Fitting a minibinder around a helical leucine

A leucine on one helix of the target, flanked by charged residues, sat at the center of this binding site. The target was an NAD(P)-binding domain-containing protein from the Terrabacteria group, and the binder was a 71-residue minibinder. All structures and binding outcomes here were computed, not measured.

Target sequence: MDIGVLGATVRLDVVVNAGGSIEDQIANAGVLPAAARTLLTALERRPATRLIVVGGGGSLEVAPGDRLIDDDQRLDTVLTDNLGVPLDYRKVVLAEVEVLELCRLSNRYWTYVGPAAGLIHSGERTGRYRTGGDQLLAVDADISAEDLAVAIVDEIEIPRHIQRRFAVGA

Starting binder: MYYAYIVRRKSDGKYFKVYRDDDGNLIIEYIKDSKKILLPENRFKISDLEILKRVKVKDDEEFKKYVKEVI

The predicted pose of the binder on its target:
Amino acid sequence: MDIGVLGATVRLDVVVNAGGSIEDQIANAGVLPAAARTLLTALERRPATRLIVVGGGGSLEVAPGDRLIDDDQRLDTVLTDNLGVPLDYRKVVLAEVEVLELCRLSNRYWTYVGPAAGLIHSGERTGRYRTGGDQLLAVDADISAEDLAVAIVDEIEIPRHIQRRFAVGA
Amino acid sequence: MYYAYIVRRKSDGKYFKVYRDDDGNLIIEYIKDSKKILLPENRFKISDLEILKRVKVKDDEEFKKYVKEVI
Repeated sequence: MDIGVLGATVRLDVVVNAGGSIEDQIANAGVLPAAARTLLTALERRPATRLIVVGGGGSLEVAPGDRLIDDDQRLDTVLTDNLGVPLDYRKVVLAEVEVLELCRLSNRYWTYVGPAAGLIHSGERTGRYRTGGDQLLAVDADISAEDLAVAIVDEIEIPRHIQRRFAVGA
Repeated sequence: MYYAYIVRRKSDGKYFKVYRDDDGNLIIEYIKDSKKILLPENRFKISDLEILKRVKVKDDEEFKKYVKEVI
């Protein structure tokens, strides 16, 4: 009898911006880390449950030790030029980084998926994507929502990033 | 080198160093006396923590320099 498959119950809890306008996301940025604290706390009673978090790319490094968010002018340029959002959207980016930090302080079986720095778009499901560790993928490595879903399913089926963040892009 | 956190426990204001050792174990230490505390669920709840800073350091002496900047 093979009992070597202790299937951790996989719970896909996505910490993402709720729908709504960019302004609504900015106004509600604090909800993201609050939800993460609540969820990580609740999972203490289910220690084998796996948590998948879809966060942001703000903590990805442009060079070792140098995160996208660590230079205010660089972040401003990304927000306005690459994302086309108001500068106050930094509140959302920083909230997503706080979610990662909360995961890192936890012994839960978390995985944090950090999409490329661009916005996630509806697009083609190609089944192709690239992964990285803590380094920012190329700035034009945006991933479709459909391929992000493929990356998440692949990670659930064959775990490679337990208690890790990985970057994902096209 | 390794990453470590400076955190404040909201309920009593005490400061901790939190990091992972080479085996991946989460290590929690009081900053003041550097005594290691294994408090996985009893006294170290994620809801009670304020994250002050994450630093990349080679050793505890370098970590303590960052503590002086923050606390």

At the start, binder Tyr5, Val7, Val18, Ile46 and Ile51 surrounded that leucine, target Leu105. Binder Tyr5 and Arg54 made polar contacts with target Glu101, and the binder backbone at positions 46 and 49 hydrogen-bonded to target Arg37.

The swaps R20N and R54Q left the design an about equally good binder by prediction. On the second strand, position 20 lost its hydrogen bond to the backbone of target Ser106. On the fourth, position 54 gave up a salt bridge with target Glu101 but also removed a positive charge beside target Arg104. The pose shifted, and losses and gains may have cancelled. The starting design remained the running best.

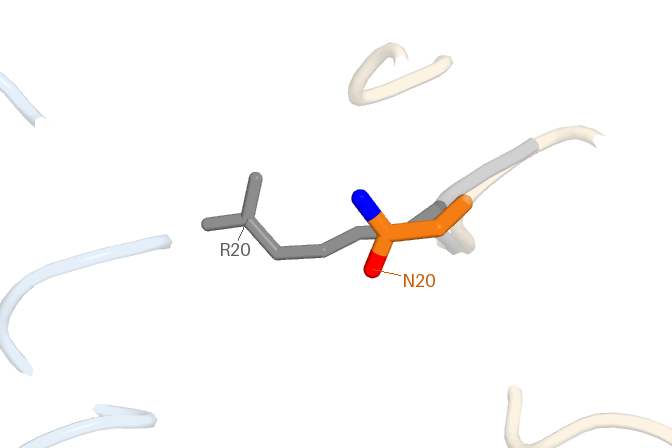
R20N, with the old binder laid onto the new pose, the old side chain gray and the new orange; target residues, blue in close-ups, are too distant to appear. Only one of the repeated predictions is pictured each time, with dashes for its possible hydrogen bonds; a bond that most other predictions lack is treated as absent in the text.

The candidate carrying F44Y and L49I was predicted to outperform the running best. The hydroxyl added at loop position 44 offered a hydrogen-bonding group, and Tyr44 bonded to the backbone of target Leu105, where phenylalanine had made no lasting contact. Binder Ile49 kept its backbone bond to target Arg37 and also rested against that leucine. Either swap may have helped, and both were kept.

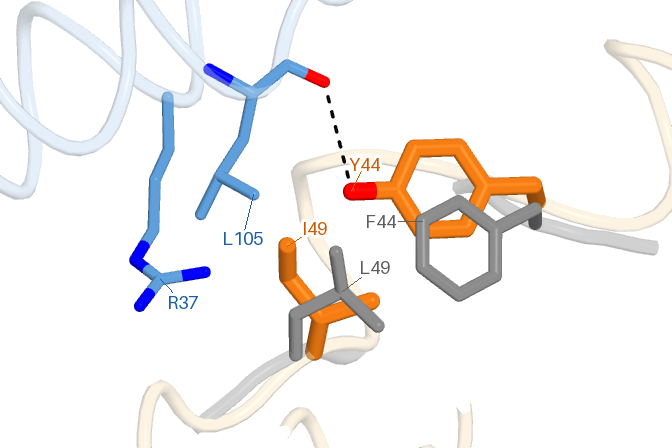
L49I and F44Y with target Arg37 and Leu105.

With Y3H, I46E and I51Y, the modelled complex was likely looser than with the running best. Binder Ile46 had covered target Leu40, Thr41, Leu102 and Leu105. Glutamate kept only the first, making polar contacts that included a salt bridge with target Arg108, but lying near the like-charged Glu44. Binder Tyr51 lost target Leu102, and binder His3 made no stable contact. Poorer cover of the leucines plausibly hurt, and the swaps were dropped.

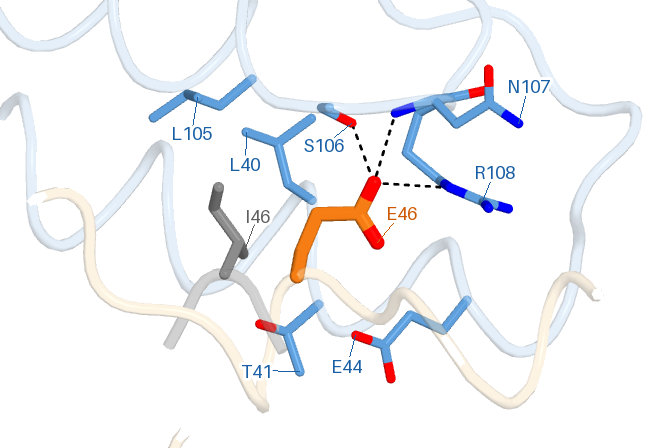
I46E with target Leu40, Thr41, Glu44, Leu105 and Arg108.

The loop swaps I37P, E41K and S47K made a stronger predicted binder. Binder Lys47 lay against target Arg37 and Thr41, which the shorter serine had only grazed. Binder Pro37 made no lasting contact, and binder Lys41 lost the glutamate's salt bridge with target Arg108. The longer reach at position 47 may have helped, though it was not isolated. All three entered the running best.

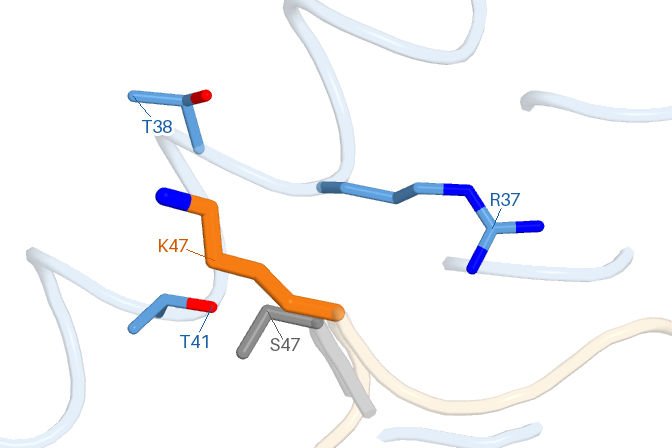
S47K with target Arg37, Thr38 and Thr41.

The candidate carrying R20Y fell far short of the running best in predicted binding and was discarded. Arginine had hydrogen-bonded to target Asn107 and the backbones of Arg104 and Ser106, whereas tyrosine engaged only Arg104. Since asparagine had been tolerated here alongside R54Q, a poorly suited bulky ring may have mattered as well as the lost bonds.

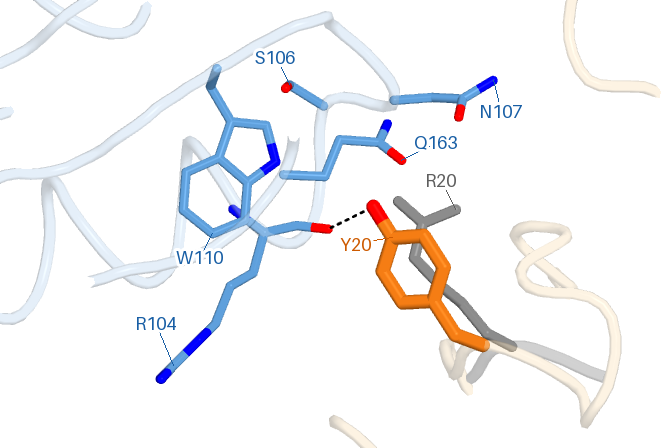
R20Y with target Arg104, Ser106, Asn107, Trp110 and Gln163.

The complex bearing D33R and K41S was predicted to be looser, so neither swap was kept. Neither loop position held a stable target contact before or after, and the contacts did not explain the result.

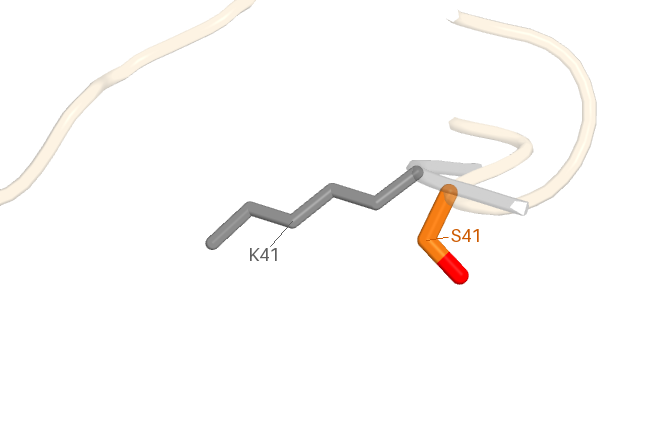
K41S, with no target residue near enough to draw.

K14V left the design a weaker binder by prediction and was set aside. This second-strand position had no lasting contact in either form. Elsewhere, binder Arg20 traded its bonds to target Arg104 and Asn107 for one to Gln163, and binder Lys47 left target Arg37, so any effect was probably indirect.

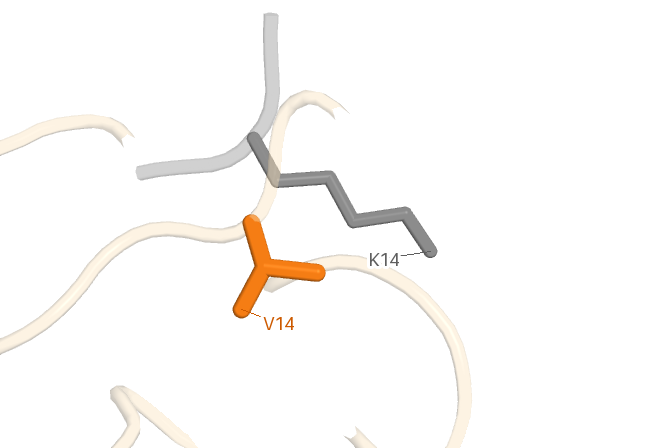
K14V, with no target residue close by.

The candidate carrying V7T and L26E was computed to underperform the running best by a wide margin. Binder Thr7 only brushed target Leu105, as valine had. On the third strand, binder Leu26 had rested on target Asn107, while glutamate met target Trp110 and formed a salt bridge with Arg104. The pose shifted and binder Arg20 lost both bonds to the target backbone, a cost the new bridge perhaps could not repay. Both swaps were dropped.

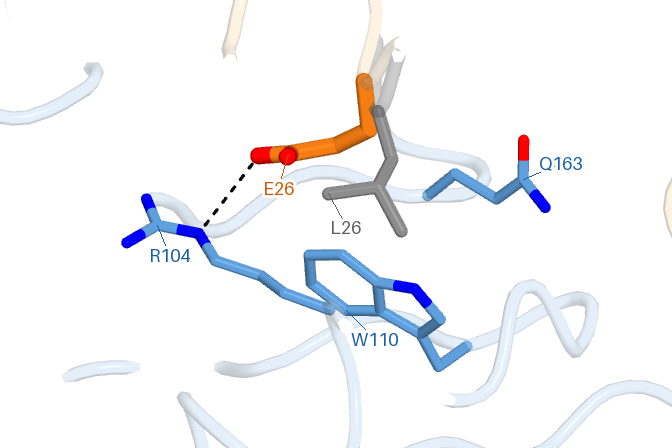
L26E with target Arg104, Trp110 and Gln163, the old binder laid onto the new pose.

With L39R, the modelled complex was likely looser, and the running best stood. Neither side chain at this loop position engaged the target. Binder Arg20 and Lys47 rearranged as they had with K14V, again suggesting an indirect effect.

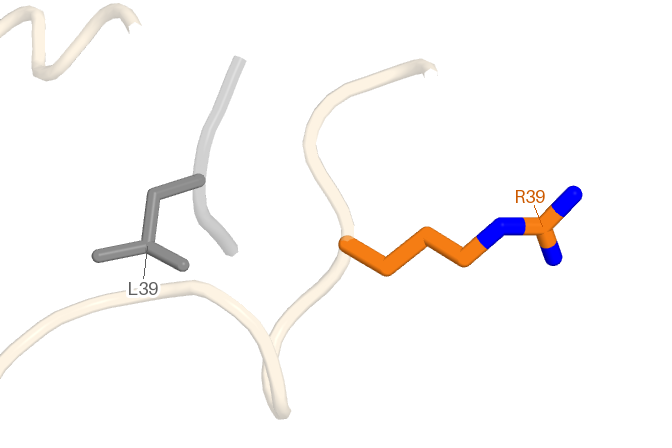
L39R, the old binder laid onto the new pose, with no target residue in range.

K14V, E29R and K41S together gave a weaker predicted binder and were not adopted. None of these positions touched the target consistently, before or after, so the contacts offered no explanation.

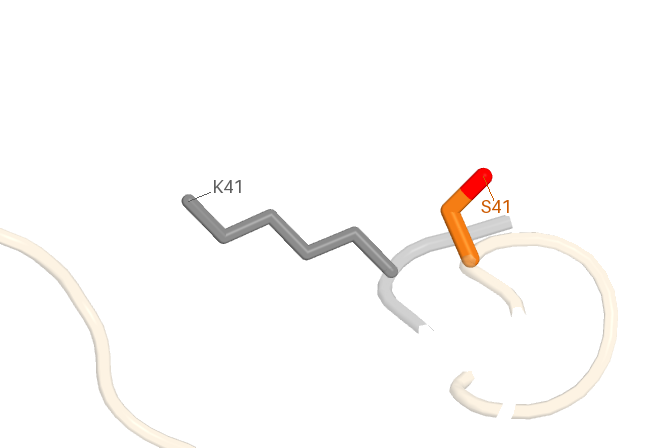
K41S, with no target residue close enough to show.

The candidate carrying I49D was predicted to bind far less well than the running best and was rejected. Isoleucine had hydrogen-bonded through its backbone to target Arg37, but the variant could not be placed reliably. A carboxylate may be unwelcome at the edge of the leucine patch, where both leucine and isoleucine had fitted.

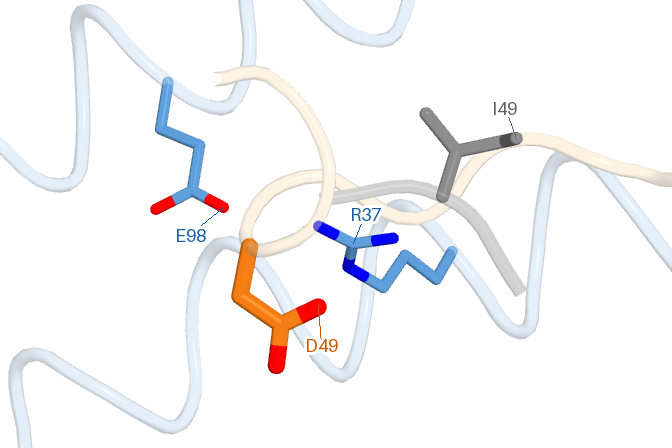
I49D laid onto the earlier design's pose, with target Arg37 and Glu98.

The complex bearing Y5E was expected to be far looser, and the swap was discarded. On the first strand, tyrosine had lain across target Glu101, Arg104 and Leu105 and hydrogen-bonded to Glu101. No dependable pose emerged for the variant. Presumably it lost the ring's broad packing surface and brought two negative charges together.

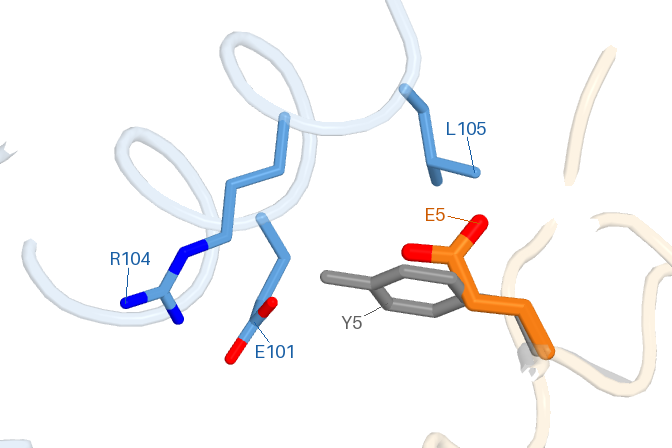
Y5E laid onto the earlier design's pose, with target Glu101, Arg104 and Leu105.

Y5R and I46A left a far weaker predicted binder and were also discarded. Its placement was again uncertain. Arginine replaced the ring that covered target Leu105, while alanine was probably too short to fill the space among target Leu40, Leu102 and Leu105. The two effects could not be separated.

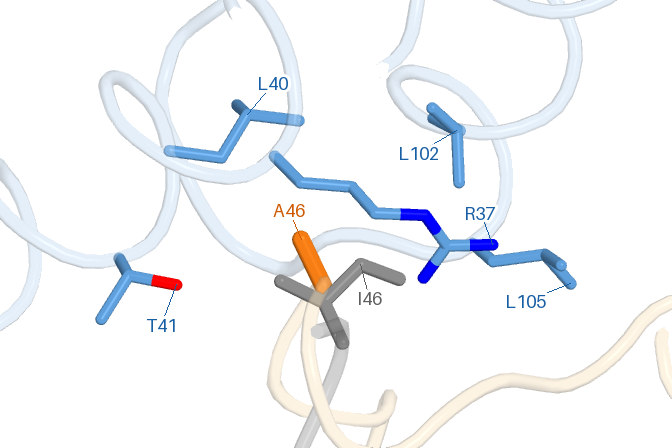
I46A with target Arg37, Leu40, Thr41, Leu102 and Leu105.

The candidate carrying K35G, L39I and K47S underperformed the running best in modelled binding and was not kept. Binder positions 35 and 39 still had no firm contacts. Binder Ser47 retained target Thr41 and hydrogen-bonded to Glu44 but lost Arg37, and binder Tyr5 no longer packed against target Glu101. This fitted a benefit from lysine at position 47 without proving one.

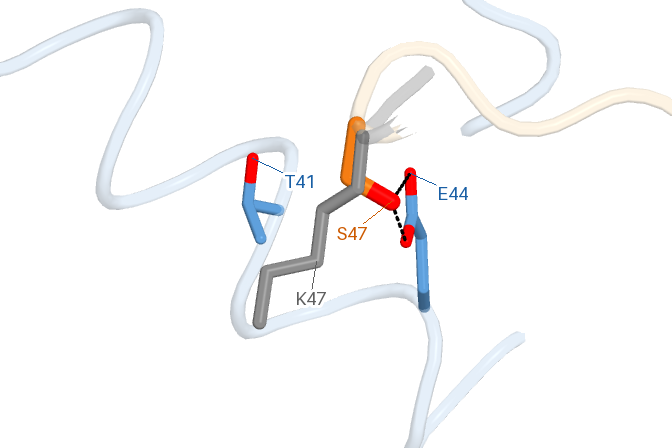
K47S with target Thr41 and Glu44, the old binder laid onto the new pose.

With R54H, the computed complex was likely looser, and the running best was unchanged. Arginine had formed a salt bridge with target Glu101 while lying against the like-charged Arg104. Histidine instead bonded to target Arg67, and binder Tyr5 lost its hydrogen bond to target Glu101. The new contact apparently did not cover those losses.

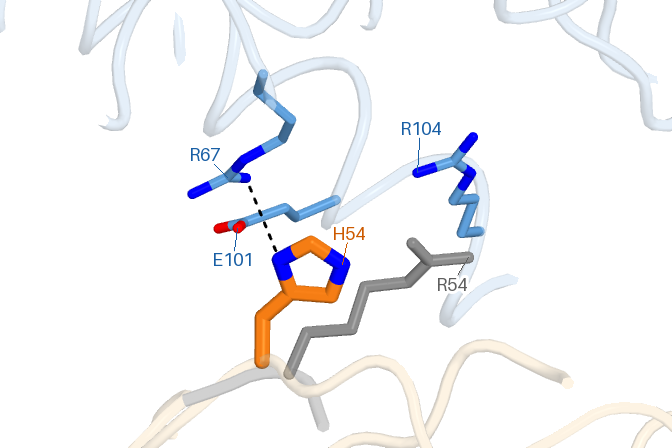
R54H with target Arg67, Glu101 and Arg104.

R54G made the design a stronger predicted binder and was kept. Glycine made no lasting target contact, removing both the salt bridge and the neighboring like charge. Binder Tyr3 settled against target Arg104, and binder Tyr5 moved its hydrogen bond from target Glu101 to Arg104. Charge relief alone seemed insufficient, since histidine had done worse and glutamine, paired with R20N, had brought no gain. Removing the side chain entirely may have let the tyrosines engage target Arg104 more fully.

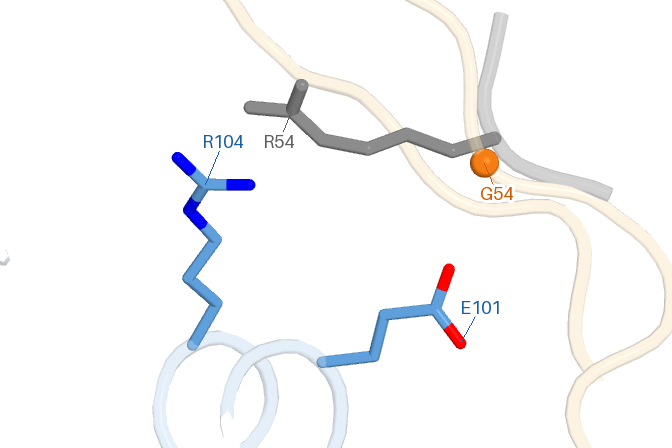
R54G with target Glu101 and Arg104.

That candidate was the overall best. It carried I37P, E41K, F44Y, S47K, L49I and R54G, had a confidently modelled interface, and was predicted to bind far better than the start.

Final binder: MYYAYIVRRKSDGKYFKVYRDDDGNLIIEYIKDSKKPLLPKNRYKIKDIEILKGVKVKDDEEFKKYVKEVI

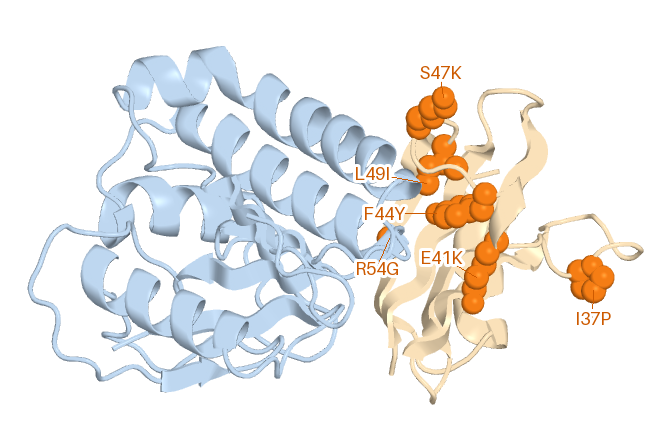
The final complex, with the target pale blue, the binder pale orange and side chains that differ from the start as orange spheres.

For this target, the predictions favored a nonpolar cover over Leu105 and its neighbors, supplied by binder Tyr5, Val7, Val18, Leu26 and isoleucines at 46, 49 and 51. Around it, they favored hydrogen bonds from binder Arg20 and Tyr44 to the target backbone, and between the binder backbone and target Arg37. The best design also placed a long lysine at 47 against target Thr41, and glycine at 54, with binder Tyr3 and Tyr5 meeting target Arg104. The predictions disfavored acidic residues at binder positions 5 and 49, tyrosine at 20 and histidine at 54. Less certainly, because other swaps came with them, they disfavored glutamate at 26 or 46 and alanine at 46. New salt bridges that displaced nonpolar packing brought no predicted gain.